The target is the condensin complex subunit 1 C-terminal domain-containing protein from Ascaridoidea.

Target sequence: MFGELGARVGACDCFREQLLVNIVSILLHLNDEEDQVKQMCARCLVLVGDLLNSDTAASLIGRELKADEKCRNYLQFLREFCMILAFSFPDRINYYALNCNNYFKSTSSRIRANAAYMTGFLLGELTAELRSTVSKELIFAGLMLLLKDHDVEVRLSTARAISCLNNYV

Starting binder sequence: MDLKEQLRKIAKLMEEGAKEIGNSKNIKELLKQLMDAIDKDDGGYLDVLARLIEAFALNSDPDNEPVNNALEELFKAFLLVLDA

Structure prediction before any mutation:
């Protein structure tokens, strides 16, 4: 129930809740091969920006996601969006990371690679105080599986996501 | 449990895994850098481990058990250094 129908029903509390619960799914599908999926995700992100009450998110979305254009620099957009999520909702980082972990077994190699990157970006924003709030064993076991993925782009994406963990303080 | 001893054991396993993927010049140089960092005890292990993980992941194969074992030990070592 996302996209055009979701925009039309945007005042409904159930719909708003579904958008916020599904932020990870929307972000992971933003660079989908199908233009209809990309456009639907972009429209959902505009609504998410409003619901988060974040001028930084709204500015990023307005700058990078035009109504008729796909996100040309997807990984940079994803990185910046994860920074906003981590700074604005540090108590939700584990929720977002576990949501990404659910996509590590997606049949789409693109979605598996996107999920690995998002995990790295989120965990790379953790402060020392917040490290204990994250289900590290489960998440790291998932990343290990992706390092041995059949798809070379998934393996490379996962290695690069792990490199983001160098930013731990 | 001496972190340097654990890293030396892992470097030995990675030398065996590197033989399975053709011992590229890049991997040999990174292994040398890791051994030098261990011997100097200067704490620069994390970046070298991350580069080794990428190099092994690029050349890994789900059916190549020695490379996959080396990759697993590399990631475990990376996590150990990260938490140290």
């Amino acid at each position: 129930m996302f996209g055009e129908l979701g925009a039309r029903v945007g005042a409904c509390d159930c719909f708003r809740e579904q958008l916020l619960v599904n932020i990870v799914s929307i972000l992971l599908h933003l660079n989908d091969e199908e233009d209809q999926v990309k456009q639907m995700c972009a429209r959902c992100l505009v609504l998410v920006g409003d619901l988060l009450n974040s001028d930084t998110a709204a500015s990023l979305i307005g700058r990078e996601l035009k109504a008729d254009e796909k996100c040309r620099n997807y990984l940079q957009f994803l990185r910046e969006f994860c920074m906003i999520l981590a700074f604005s909702f540090p108590d939700r980082i584990n929720y977002y990371a576990l949501n990404c972990n659910n996509y590590f077994k997606s049949t789409s190699s693109r979605i598996r690679a996107n999920a690995a990157y998002m995990t790295g970006f989120l965990l790379g924003e953790l402060t020392a105080e917040l490290r204990s709030t994250v289900s590290k064993e489960l998440i790291f076991a998932g990343l290990m599986l992706l390092l041995k993925d059949h798809d070379v782009e998934v393996r490379l994406s996962t290695a690069r996501a792990i490199s983001c963990l160098n930013n731990y303080v | 449990m001496d972190l340097k001893e654990q890293l030396r054991k892992i470097a030995k396993l990675m030398e065996e895994g590197a033989k399975e993927i053709g011992n590229s010049k890049n991997i040999k140089e990174l292994l040398k850098q890791l051994m030098d960092a261990i011997d100097k005890d200067d704490g620069g292990y994390l970046d070298v481990l991350a580069r080794l993980i990428e190099a092994f992941a690029l050349n890994s194969d789900p059916d190549n058990e020695p490379v996959n074992n080396a990759l697993e030990e590399l990631f475990k070592a990376f996590l150990l250094v990260l938490d140290a």

All structures and binding outcomes were computed, not measured.

## Mutant 1

The starting binder, which served as the first reference, received S60D/E72L/F75V. Its Ser60 had made a backbone hydrogen bond to target Arg155, Glu72 had touched Met144 and formed a salt bridge with Lys148, and Phe75 had rested against Phe140, Leu143, Met144, Leu147 and Ile162.

Predicted binding trailed that of the reference by far. No reliable complex emerged, possibly because valine could not cover the hydrophobic patch and leucine could not pair with Lys148.

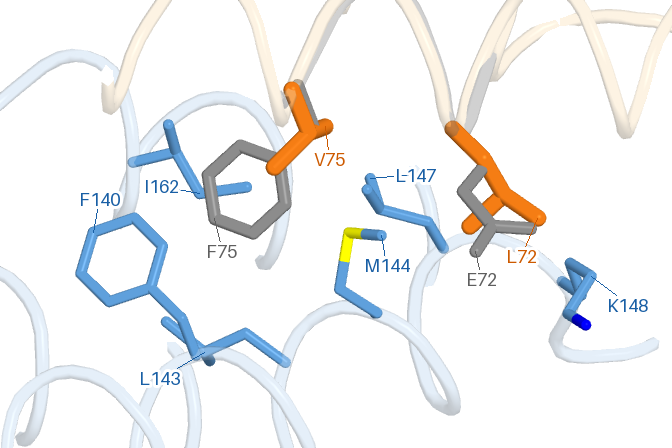
F75V and E72L near target Phe140, Met144, Leu147 and Lys148, with old side chains gray, new ones orange and target residues blue. Each close-up shows one of several predicted models, with close polar atoms joined by dashes; a bond that most other predictions lack is treated as absent in the text.

## Mutant 2

E54M/E72Y/F78M replaced Glu72 again, along with Glu54, which had touched target Ala159 and paired with Arg160, and Phe78, which had contacted Ile162 and Leu165.

Relative to the reference, the predicted interaction was much weaker. The binder could not be placed with confidence, perhaps because the acidic partners of target Arg160 and Lys148 were both gone.

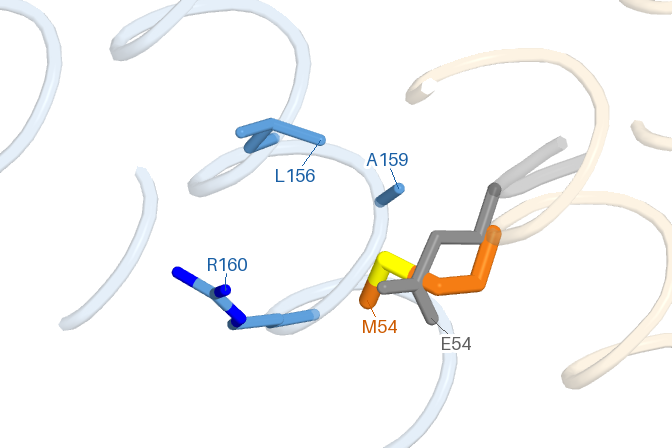
E54M beside target Leu156, Ala159 and Arg160.

## Mutant 3

In L46F/D47N/A57Q/F78I, Leu46 had touched target Asn166 and Asp47 had hydrogen-bonded to it. Ala57 had lain against Arg155, bonding through the backbone, and Phe78 against Ile162 and Leu165.

When these mutations were introduced, the predicted complex was far weaker, and its arrangement was uncertain. Glutamine may have crowded the close approach to target Arg155, although no mutation was isolated.

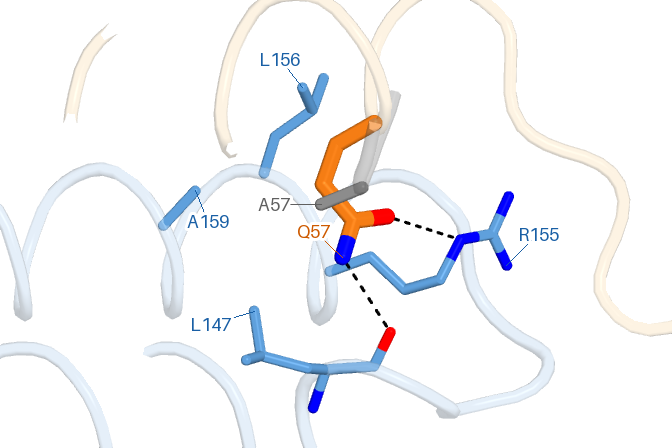
A57Q near target Leu147, Arg155, Leu156 and Ala159.

## Mutant 4

P62H/E72Y/F75T/L79V altered loop residue Pro62, which had touched target His150. On the binder's helix 4, it replaced Glu72 (paired with Lys148), Phe75 (on the hydrophobic patch) and Leu79 (against Phe140).

The binder was now predicted to bind much less readily, with no dependable placement. Smaller, β-branched residues at 75 and 79 probably covered the patch poorly and suited the helix less well.

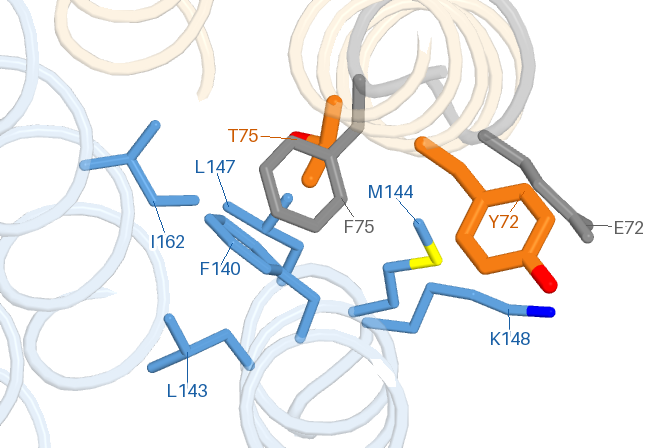
F75T and E72Y near target Phe140, Met144, Leu147 and Lys148.

## Mutant 5

A50S/F75Y/F78W changed Ala50, which had only grazed target Ser163, and the two phenylalanines covering the hydrophobic surface from Phe140 to Leu165.

Swapped into the reference, these mutations boosted predicted binding, and the mutant became the new reference. Ser50 met target Ser163 and hydrogen-bonded to Asn166. Tyr75 gave up Leu143 but bonded to the backbone of Phe140, while Trp78 kept Ile162 and Leu165, reached Phe140 and bonded to Asn166. Binder Ile53 gained Ile162, and Leu82 lost Leu165. Together, the mutations probably helped by adding hydrogen bonds while preserving aromatic coverage.

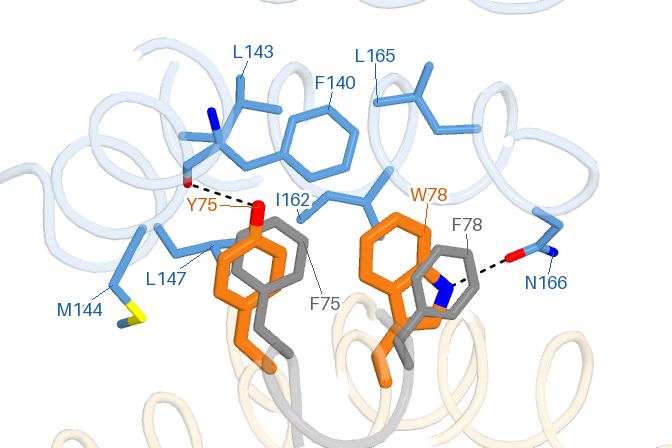
F75Y and F78W among target Phe140, Met144, Leu147, Ile162, Leu165 and Asn166.

## Mutant 6

In L46A/L58A/D61S, Leu46 had contacted target Asn166, Leu58 had brushed Val152 and Arg155, and Asp61 had lacked a steady partner.

Predicted binding resembled that of the reference, which was retained. Ala46 still touched target Asn166, while Ala58 and Ser61 skimmed Leu156 and Arg155, respectively. Binder Glu54 lost Leu156, and Leu82 lost Tyr168. Neither replaced leucine appeared essential.

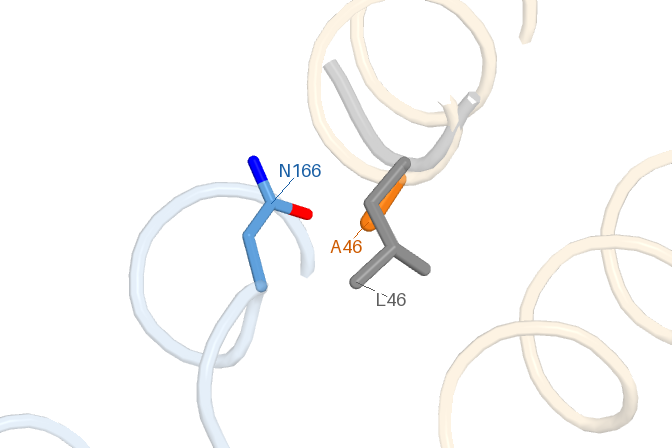
L46A beside target Asn166.

## Mutant 7

S50N/E72A/Y75F/L82W replaced Ser50 and Tyr75, hydrogen-bonded to target Asn166 and Phe140, respectively. It also replaced Glu72, the partner of Lys148, and Leu82, which had touched Tyr168.

Relative to the reference, the modelled interaction was weaker. Asn50 kept serine's contacts, and Trp82 reached target Arg131, Phe140, Leu165 and Tyr168, with backbone-mediated hydrogen bonds to Arg131 and Leu165. However, Ala72 had no steady contact, and Phe75 regained Leu143 but lacked the hydroxyl to bond to Phe140. Binder Ile53 also lost Ile162. The losses at 72 and 75 may have outweighed the gains at 82.

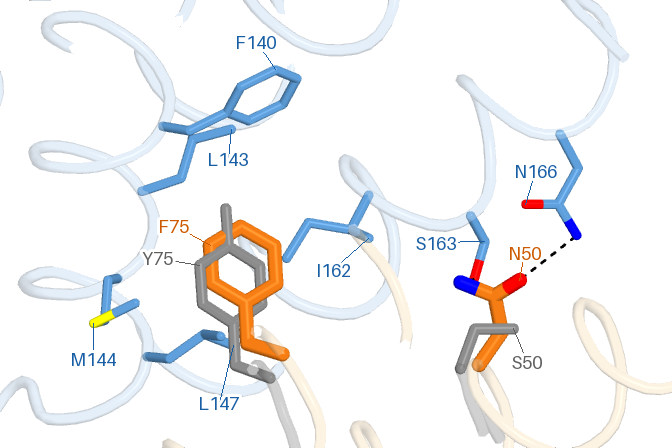
Y75F and S50N near target Phe140, Leu147, Ile162, Ser163 and Asn166.

## Mutant 8

In D41G/D47Q/S60A/L82I, Asp41 had lacked steady target contact and Asp47 had grazed Asn166. Ser60 had bonded to Arg155 through both backbone and side chain, and Leu82 had touched Tyr168.

When these mutations were introduced, the computed complex was weaker. Ala60 kept only the backbone bond, while the other positions retained their contact patterns. The contacts did not clearly explain the decline, since a later mutant also lacked the Ser60 hydroxyl and fared differently.

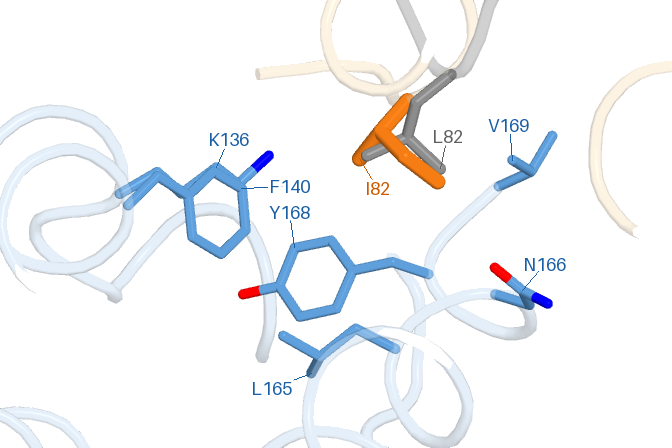
L82I near target Phe140, Leu165, Asn166 and Tyr168.

## Mutant 9

L46S/P62H/Y75M changed Leu46 beside target Asn166, Pro62 beside His150, and Tyr75 on the hydrophobic patch.

The binder was now expected to bind less readily. Ser46 hydrogen-bonded to the backbone of target Asn166, and His62 to His150. Met75 kept Met144 and Ile162 but lost Phe140 and Leu147. The new peripheral bonds apparently could not compensate for losing the central ring and its hydroxyl.

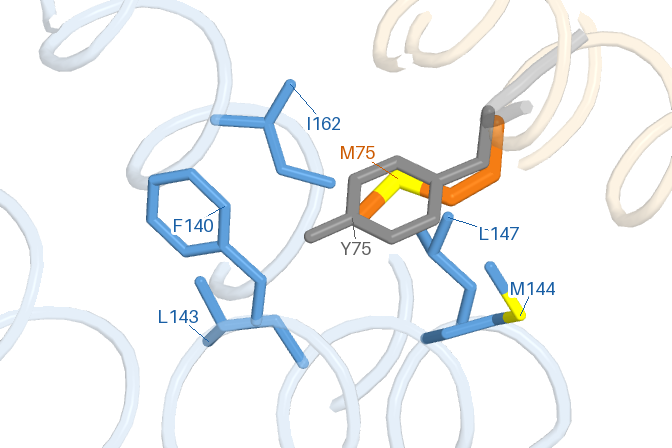
Y75M among target Phe140, Leu143, Met144, Leu147 and Ile162.

## Mutant 10

E54D/Y75P/L79F/L82P altered Glu54, the partner of target Arg160, along with Tyr75 and Leu79, both against Phe140, and Leu82, against Tyr168.

Swapped into the reference, the set severely impaired predicted binding, leaving no trustworthy complex. Proline lacks the amide hydrogen that helices rely on, so the substitutions at 75 and 82 probably distorted the binder's helix 4.

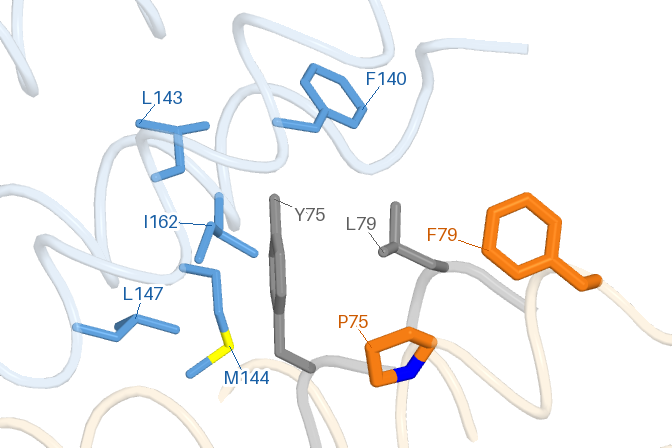
Y75P and L79F, laid onto the reference pose, near target Phe140, Met144, Leu147 and Ile162.

## Mutant 11

In I53V/L71S/L82Q, Ile53 had contacted target Leu147, Ala159 and Ile162. Leu71 had also touched Leu147, and Leu82 had touched Tyr168.

Predicted binding fell far below that of the reference, and no binding mode was well defined. Shortening residue 53 while making 71 polar may have left target Leu147 poorly buried.

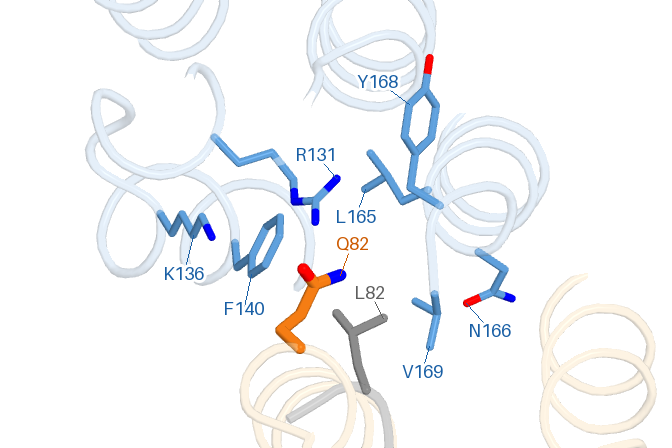
L82Q near target Phe140, Leu165, Asn166 and Tyr168.

## Mutant 12

I53L/A57R/E72Q/W78I changed Ile53 (against target Leu147, Ala159 and Ile162), Ala57 (against Arg155), Glu72 (paired with Lys148) and Trp78 (against Phe140, Ile162, Leu165 and Asn166).

Relative to the reference, the predicted interaction was far weaker. The binder moved to another site, where Leu53 met target Arg43 and Cys44, Arg57 paired with Asp50, Gln72 touched Phe15, and Ile78 met Met40 and Cys44. A bulky cation facing target Arg155, combined with the lost acid and ring, plausibly disfavored the original site.

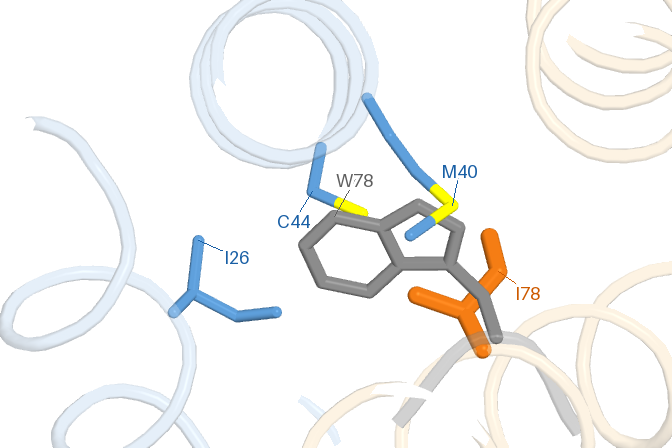
W78I near target Ile26, Met40 and Cys44, with the reference binder laid onto the new pose.

## Mutant 13

In L58K/L79Q/D83P, Leu58 had brushed target Val152 and Arg155, Leu79 had rested on Phe140, and Asp83 had formed a salt bridge with Lys136.

When these mutations were introduced, the predicted complex was much weaker and could not be reliably modelled. Likely contributors were a positive charge near target Arg155, a polar group against Phe140, and the lost salt bridge.

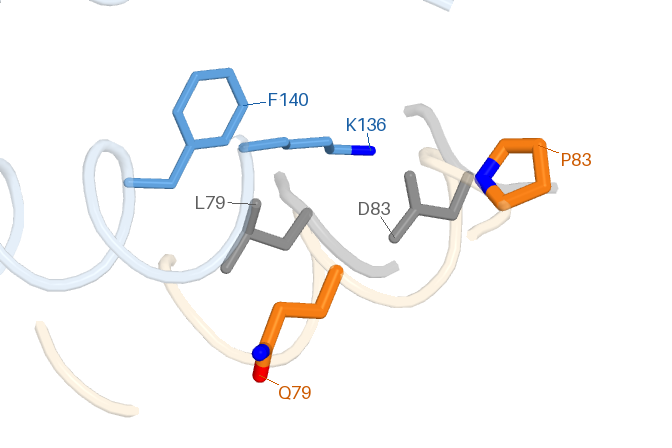
D83P and L79Q, laid onto the reference pose, near target Lys136 and Phe140.

## Mutant 14

L46A/S60G/N68V/L82I replaced Leu46 beside target Asn166, Ser60 bonded to Arg155, Asn68 at the edge of Lys148, and Leu82 against Tyr168.

The binder was now predicted to bind more readily, and it became the reference. Val68 lay against target Lys148, Ile82 shifted to Phe140 and Asn166, and Ala46 kept Asn166. Gly60 only grazed Arg155, and binder Trp78 lost Phe140. L46A and L82I had each appeared without a gain, so valine's contact with the lysine's aliphatic stem or glycine's loop flexibility may have mattered, although neither was isolated.

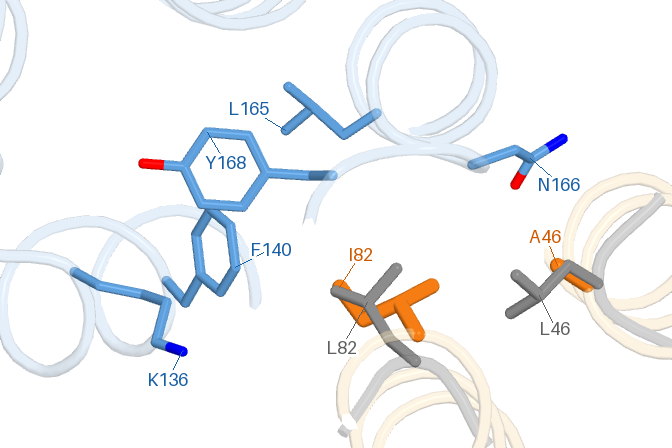
L82I and L46A near target Phe140, Leu165, Asn166 and Tyr168.

## Mutant 15

In G17Y/L58A/K76N, neither Gly17 nor Lys76 had steadily contacted the target, and Leu58 had brushed Val152 and Arg155.

Swapped into the reference, these mutations boosted predicted binding and were carried forward. Tyr17 made no steady contact, Ala58 skimmed target Val152 and Leu156, and Asn76 grazed Met144. Binder Ile53 contacted Ala159 and Trp78 regained Phe140, while Glu54 lost Leu156. The mutated residues' own contacts explained little, so the benefit may have been indirect.

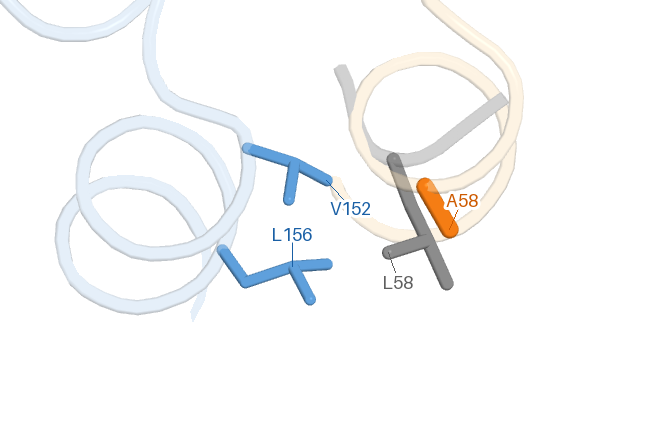
L58A beside target Val152 and Leu156.

## Final design

Mutant 15 was the best design, combining G17Y/L46A/A50S/L58A/S60G/N68V/F75Y/K76N/F78W/L82I. It was predicted to bind far better than the starting binder, with a confidently modelled interface in which Gly60 made a backbone hydrogen bond to target Arg155.

Final binder sequence: MDLKEQLRKIAKLMEEYAKEIGNSKNIKELLKQLMDAIDKDDGGYADVLSRLIEAFAANGDPDNEPVVNALEELYNAWLLVIDA

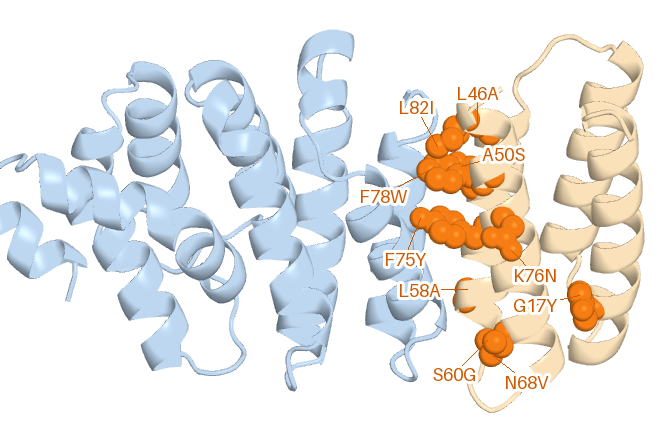
The final complex, with the target pale blue, the binder pale orange and side chains that differ from the start as orange spheres.

## What the predictions favored

The predictions favored covering target Phe140, Met144, Leu147, Ile162 and Leu165 with hydrophobic side chains from the binder's helices 3 and 4. Tyr75 and Trp78 combined large rings with hydrogen bonds to the Phe140 backbone and Asn166, supported by Ile53, Leu71 and Leu79. Around this core, the favored designs kept binder Glu54, Glu72 and Asp83 opposite target Arg160, Lys148 and Lys136. They also had a small polar residue at 50 for Asn166 and a compact Ala57 against Arg155. Binder positions 46 and 58 tolerated alanine, and the best design had glycine at 60 and valine at 68.

Changes to avoid, by these predictions, were non-aromatic residues at 75 or 78, loss of the acidic partners, bulk at 57, polar residues at 71 or 79, and prolines in helix 4. Because mutations were always tested in groups, these preferences remained inferences.